The target is a cytidine deaminase family protein from Ruminococcus. Its binding site lies mainly along a helix near the start of the chain, bordered by a few loop and strand residues.

Target sequence: MDKEWEKLYVEACRLQGEKKLSKYMKVGSVAAAILTTNGNIYSGVSLANSCAVGLCAERNAIGTMLTNGETEISRIIAVKDNGRIINPCGVCQECMCQLGAYSKNIKIMMSNHEVRTLSELINEWWGNQSDE

Starting minibinder, 79 residues: AYKAMIKFFEKVIDAVEKAYEKFKKLINKNNPEELLEQFKLFQLRQKAQFLKYYNDPKLIEKLEKKQEELQEELKKEIA

Computed backbone of the complex, before any changes:
Amino acid sequence: MDKEWEKLYVEACRLQGEKKLSKYMKVGSVAAAILTTNGNIYSGVSLANSCAVGLCAERNAIGTMLTNGETEISRIIAVKDNGRIINPCGVCQECMCQLGAYSKNIKIMMSNHEVRTLSELINEWWGNQSDE
Amino acid sequence: AYKAMIKFFEKVIDAVEKAYEKFKKLINKNNPEELLEQFKLFQLRQKAQFLKYYNDPKLIEKLEKKQEELQEELKKEIA
Repeated sequence: MDKEWEKLYVEACRLQGEKKLSKYMKVGSVAAAILTTNGNIYSGVSLANSCAVGLCAERNAIGTMLTNGETEISRIIAVKDNGRIINPCGVCQECMCQLGAYSKNIKIMMSNHEVRTLSELINEWWGNQSDE
Repeated sequence: AYKAMIKFFEKVIDAVEKAYEKFKKLINKNNPEELLEQFKLFQLRQKAQFLKYYNDPKLIEKLEKKQEELQEELKKEIA
């Protein structure tokens, strides 16, 4: 794990912490941190809700990045309890694919502590055109 | 508030030192490189725990120096 990944890991672990807001909603069971291609860091916590209202930590972090005017992820990590690194779910992988053609190059810290690109996780993405 | 921050910092340092002693006992009985990485990740989690509540650059620098020192000491224990 290089220094940039360590910085993201520390930020995600700092934010992670499960809190029950109501009988319908937990916050922070997962936290995610993004390094943008411009070198900025954005983060977000998960919303676990009844009735499929929830929001993954990764999508929350992406929303924060986008709100601040940046659109290109360089690296992303997500952690749950006890600093366990988790893989992005299919919804989060799809969300990243939709950011643009560059998204194939997004580096993801995997739960086995290996780095994979988004293209290694999704080879036959439905939105691909023959020449991007 | 300063007194609570120092007390919590000391608790974090103590946790890192106690973990070092546990890892030292195990480093040559298992995969040393994997245990060294696990120790490093534990240290980063302790740094994150302090940062949940405080952002004191001087104490963070002290913590980072202590963590580097213990990482080097653990490396020296590898046979």

Every structure and binding outcome here is predicted by computation, and none is measured.

The binder meets the site with its second helix. Binder L41 rests against target M1 and Y9, L44 against E6, Y9 and V10, and R45 against Y9 and G83, with a hydrogen bond to Y9. Further along, binder K47, A48 and L51 together cover target V10, C13 and R14, and binder K52 hydrogen-bonds to the target backbone at R14 and Q16.

Substitutions always refer to the binder. Each variant is made from the running best, initially the starting design, and compared with it.

## Isoleucine at 44

Is it true that the L44I variant is predicted to bind less tightly than the running best? True, and by a wide margin. Binder L44 sits against target E6, Y9 and V10, whereas the variant cannot be placed on the target with confidence. Isoleucine is as large and oily as leucine but branches closer to the backbone, which may suit this helical position poorly. The starting design remains the running best.

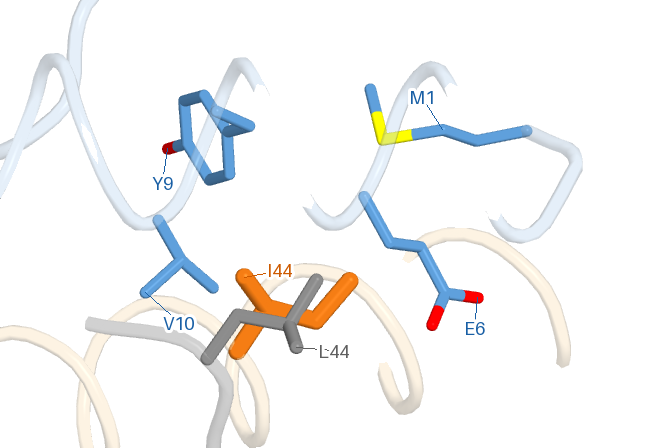
L44I is shown with the old side chain in gray, the new one in orange, and target M1, E6, Y9 and V10 in blue. Here and below, any dashes link polar atoms that lie close in one sampled model; the text follows the consensus of the predictions, so the two can differ.

## Lysine at 44

Would L44K tighten or loosen the grip on the target? Loosen it greatly, by prediction. Again no reliable arrangement emerges. Lysine could in principle pair with target E6, but it also brings a charge to the nonpolar surfaces of Y9 and V10, which probably prefer leucine. L44 stays.

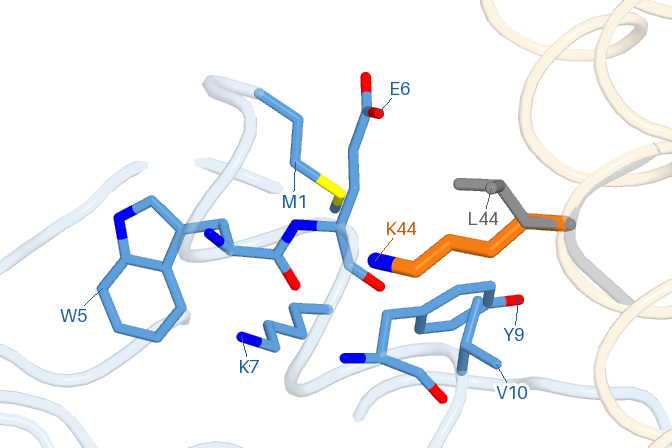
The L44K variant is laid onto the earlier design's pose, beside target M1, W5, E6, K7, Y9 and V10.

## Tyrosine at 52

Is the K52Y variant an improvement over the running best? No, it is predicted to be a large step backward. Tyrosine still leans on target R14, but lysine's hydrogen bonds to the backbone of R14 and Q16 vanish, and binder K47 loses touch with target V10. A flexible chain with a positive tip can reach backbone oxygens that a rigid ring probably cannot. K52 is kept.

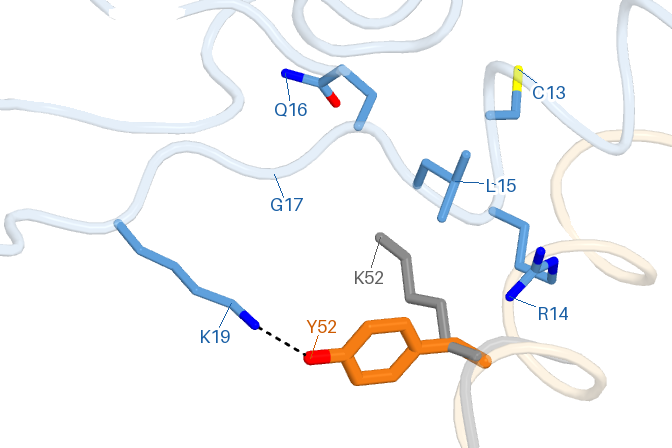
K52Y is shown with target C13, R14, L15, Q16, G17 and K19.

## Positions 1, 67 and 73

Would a variant with A1S, Q67M and E73K be a stronger or a weaker candidate? Stronger, the prediction suggests. Binder position 1 lies in a loop, and 67 and 73 lie in the third helix. None has a lasting contact with the target before or after, so the contacts do not explain the gain, and no single substitution can take the credit. All three are carried forward in the new running best.

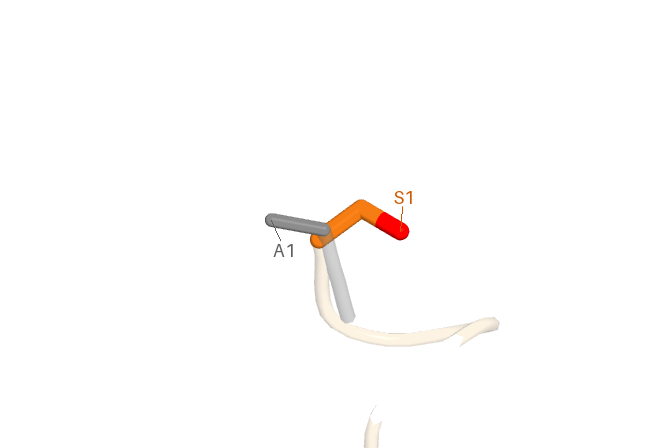
A1S is shown with no target residue near enough to be drawn.

## Positions 44, 45 and 51

Are L44N, R45F and L51Y together beneficial, detrimental or neutral? Strongly detrimental, as modelled. The small, polar asparagine keeps target Y9 and V10 but no longer reaches E6. Phenylalanine gives up arginine's hydrogen bond and packing with target Y9, lying instead against C13, N82 and G83. Tyrosine stays on target R14.

Elsewhere, binder E37 gains a hydrogen bond to the backbone of target M1, while target R14 loses its contact with binder A48 and its backbone hydrogen bond from K52. The disturbance runs along the helix and cannot be pinned on one substitution. None is kept.

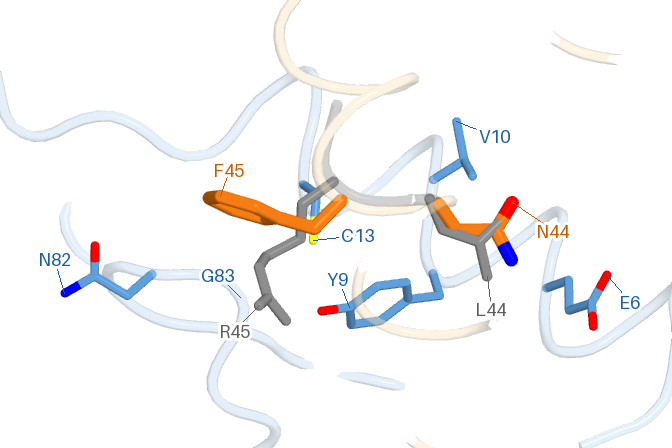
R45F and L44N are shown with target E6, Y9, V10, C13, N82 and G83.

## Isoleucine at 44 in the new background

With A1S, Q67M and E73K in place, is the L44I variant predicted to be the better binder? No, it is predicted to be far worse. This time isoleucine does settle against target E6, Y9 and V10, but binder A48 loses contact with V10. The different branching may shift how the next turn of the helix meets the target. Leucine is retained.

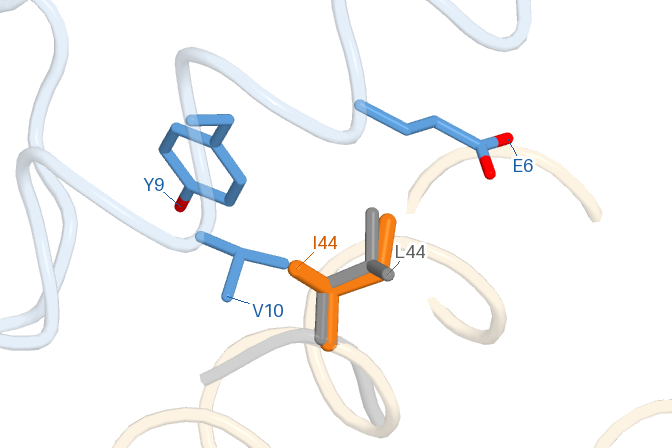
L44I is shown with target E6, Y9 and V10.

## Histidine at 51

Is it true that the L51H variant is expected to bind less tightly than the running best? True, much less tightly. Histidine touches target R14 as leucine does, but the neighboring binder K52 loses its hydrogen bond to the R14 backbone. Arginine has a hydrocarbon stem beneath its charged tip, and leucine plausibly suits that stem better than a polar ring does. L51 stays.

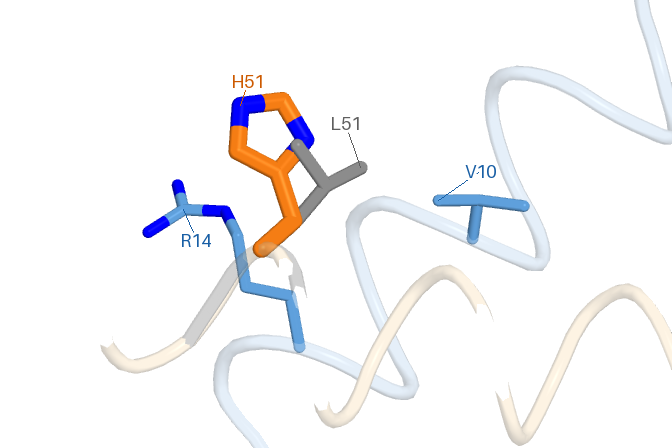
L51H is shown with target V10 and R14.

## Positions 37, 51 and 52

Would E37F, L51M and K52R together tighten or loosen the grip? Likely neither, as predicted binding is about the same. Phenylalanine trades glutamate's hydrogen bond to target H113 for packing against M1 and H113. Methionine keeps the contact with target R14. Arginine also rests on R14 and still bonds to the target backbone, now at C13 and Q16.

Position 51 thus remains nonpolar and 52 remains a positive hydrogen-bond donor, which may be why the set is tolerated, although gains and losses could also cancel. The running best is unchanged.

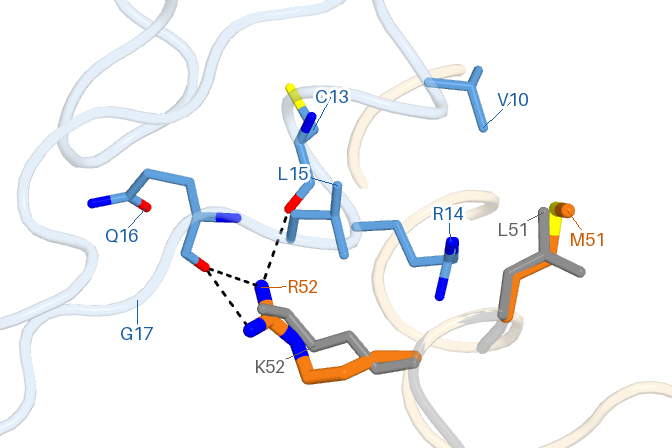
K52R and L51M are shown with target V10, C13, R14, L15, Q16 and G17.

## Aspartate at 52

Does K52D improve on the running best? No, it is a large computed setback. An acid near target R14 might look attractive, but aspartate only packs against it. The hydrogen bonds to the target backbone at R14 and Q16 disappear, as does the contact between binder L51 and R14. Aspartate is short and cannot donate hydrogen bonds to backbone oxygens, which probably accounts for the loss. Lysine stays.

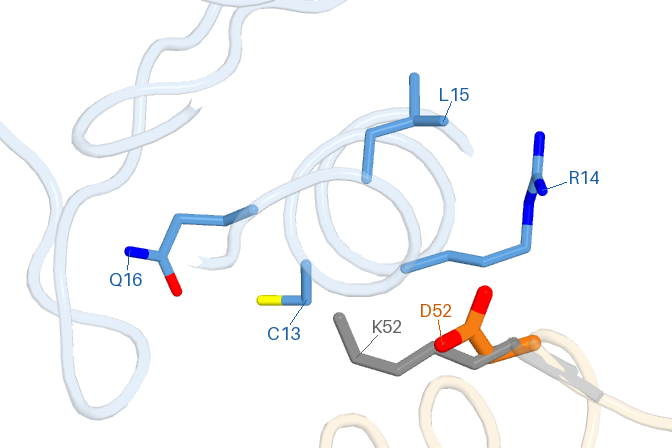
K52D is shown with target C13, R14, L15 and Q16.

## Tyrosine at 44

Would the L44Y variant be a stronger or a weaker candidate? Weaker, it seems from the prediction. Tyrosine keeps leucine's contacts with target E6, Y9 and V10, reaches M1 as well, and adds a hydrogen bond to E6. These contacts do not explain the decline, though fitting a bulky ring here may cost more than they repay. The variant is set aside.

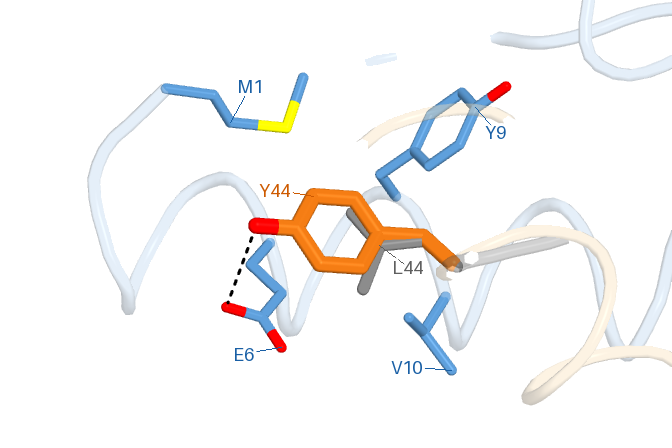
L44Y is shown with target M1, E6, Y9 and V10.

## Positions 38, 41 and 51

Which word fits Q38F, L41I and L51F together: beneficial, detrimental or neutral? Detrimental, and severely so in the prediction. In the running best, binder Q38 grazes target H113, L41 lies against M1 and Y9, and L51 against R14. The variant finds no dependable placement, so its contacts cannot be read. The added rings or the altered branching at 41 could spoil the fit, but their effects cannot be separated. None is carried forward.

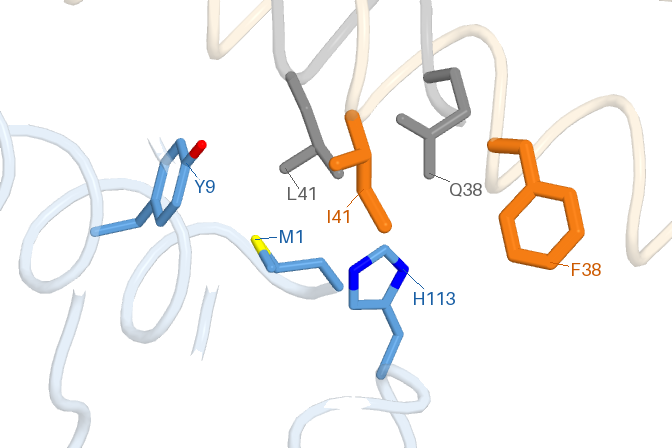
L41I and Q38F are shown with target M1, Y9 and H113.

## Aspartate at 41

Is the L41D variant predicted to be the better binder? No, it is predicted to be far worse. Leucine packs against target M1 and Y9, whereas aspartate only brushes them and H113. Binder E37 picks up packing against target H113, evidently too little to compensate. A short, charged side chain is probably a poor cover for a methionine and an aromatic ring. L41 remains.

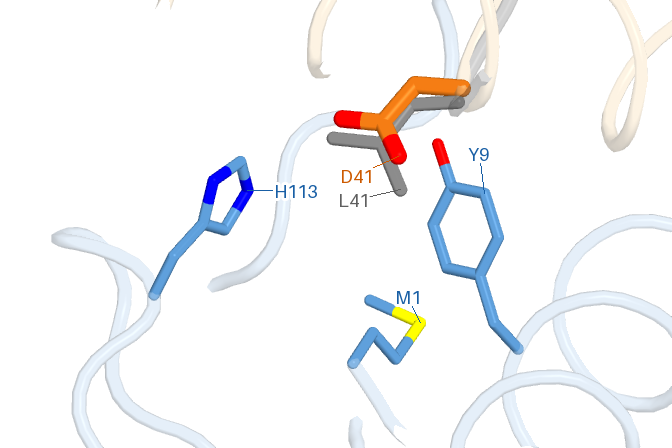
L41D is shown with target M1, Y9 and H113.

## Arginine at 40

Is it true that the K40R variant is predicted to bind less tightly than the running best? False; it is predicted to bind more tightly. Binder K40, in the second helix, forms a salt bridge with target E6, and arginine keeps it. The partner is unchanged, so any reason is an inference: arginine's longer reach and broad, flat tip may meet the carboxylate with better geometry. K40R joins the running best.

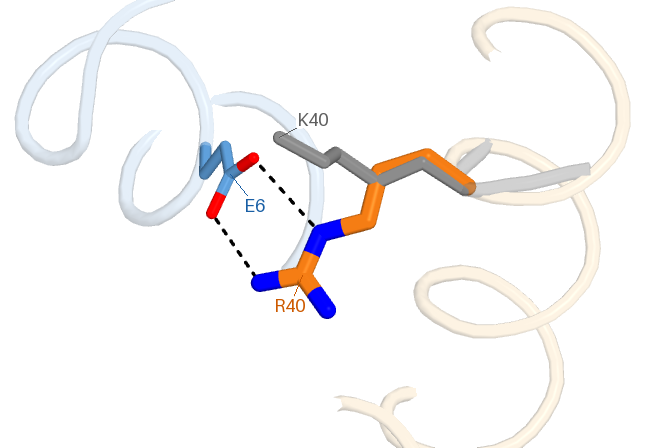
K40R is shown with target E6.

## Methionine at 44

Would L44M tighten or loosen the hold on the target? Loosen it, according to the prediction. Methionine is nonpolar and touches target E6, Y9 and V10 just as leucine does, so the contacts offer no explanation. Its flexible, unbranched chain may fill the space less snugly. L44 is kept.

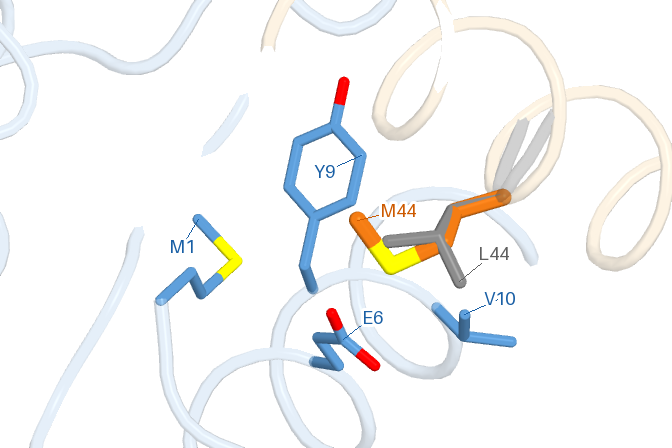
L44M is shown with target M1, E6, Y9 and V10.

## Arginine at 38

Is the Q38R variant an improvement over the running best? No, its predicted binding is on par. Binder Q38, in the second helix, only skims target H113, and arginine makes no persistent contact at all. That glancing touch appears to contribute little. The substitution is not adopted.

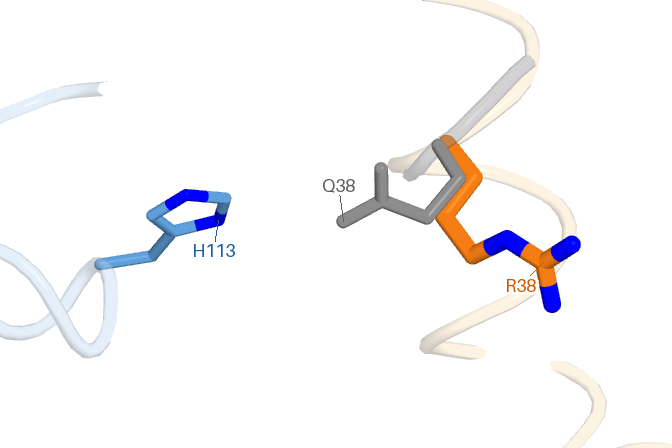
Q38R is shown with target H113.

## Positions 32, 40 and 45

Would P32N, R40K and R45I make a stronger or a weaker candidate? A much weaker one, as modelled. Binder position 32 has no stable contact with the target in either form. R40K keeps the salt bridge to target E6 but reverses an earlier gain. Isoleucine at 45 still lies against target Y9 and G83, yet cannot make arginine's hydrogen bond to Y9. The changes at 40 and 45 are both plausible causes, and an effect of P32N cannot be excluded. None is kept.

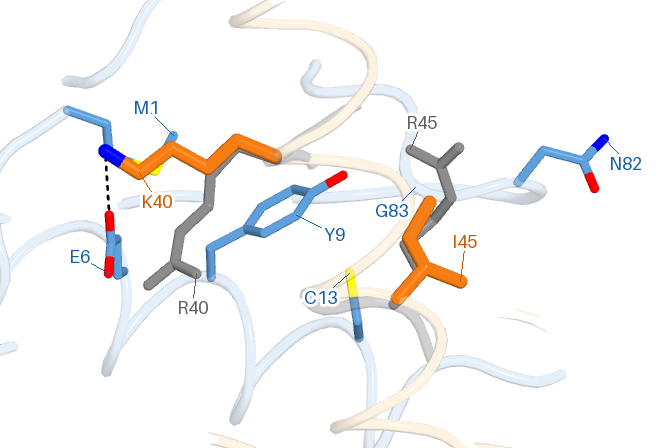
R45I and R40K are shown with target M1, E6, Y9, C13, N82 and G83.

## What this target asks of a binder

The best design overall carries A1S, K40R, Q67M and E73K. It is predicted to bind better than the starting design, and its interface is modelled with confidence.

Final sequence: SYKAMIKFFEKVIDAVEKAYEKFKKLINKNNPEELLEQFRLFQLRQKAQFLKYYNDPKLIEKLEKKMEELQEKLKKEIA

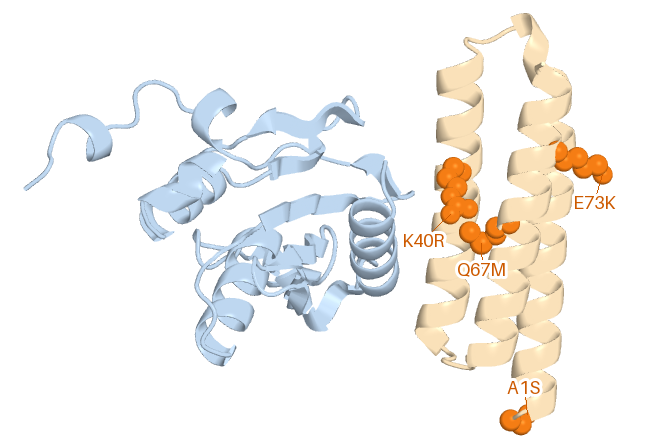
The final complex is shown with the target in pale blue, the binder in pale orange, and the side chains that differ from the start as orange spheres.

The predictions favor a binder helix with a closely fitted nonpolar middle. Leucine at 41 covers target M1 and Y9, and leucine at 44, against E6, Y9 and V10, outperforms every replacement tried. The small A48 lies against target V10, C13 and R14, with binder K47 alongside on V10. Position 51 appears to suit a nonpolar chain against target R14: leucine, or possibly methionine, which is tested only in combination.

Around that middle, the predictions favor long, positively charged hydrogen-bond donors. Arginine is preferred to lysine at 40, opposite target E6. Lysine at 52 reaches the target backbone, and arginine may serve there too. Arginine at 45 bonds to target Y9 and looks worth keeping, though it is never changed alone. Binder positions 37 and 38, near target H113, seem more forgiving.

The predictions disfavor aspartate at 41, histidine at 51, tyrosine or aspartate at 52, and even conservative changes of shape at 44. Extra contacts do not by themselves improve predicted binding, and substitutions away from the interface can help for reasons the contacts do not reveal.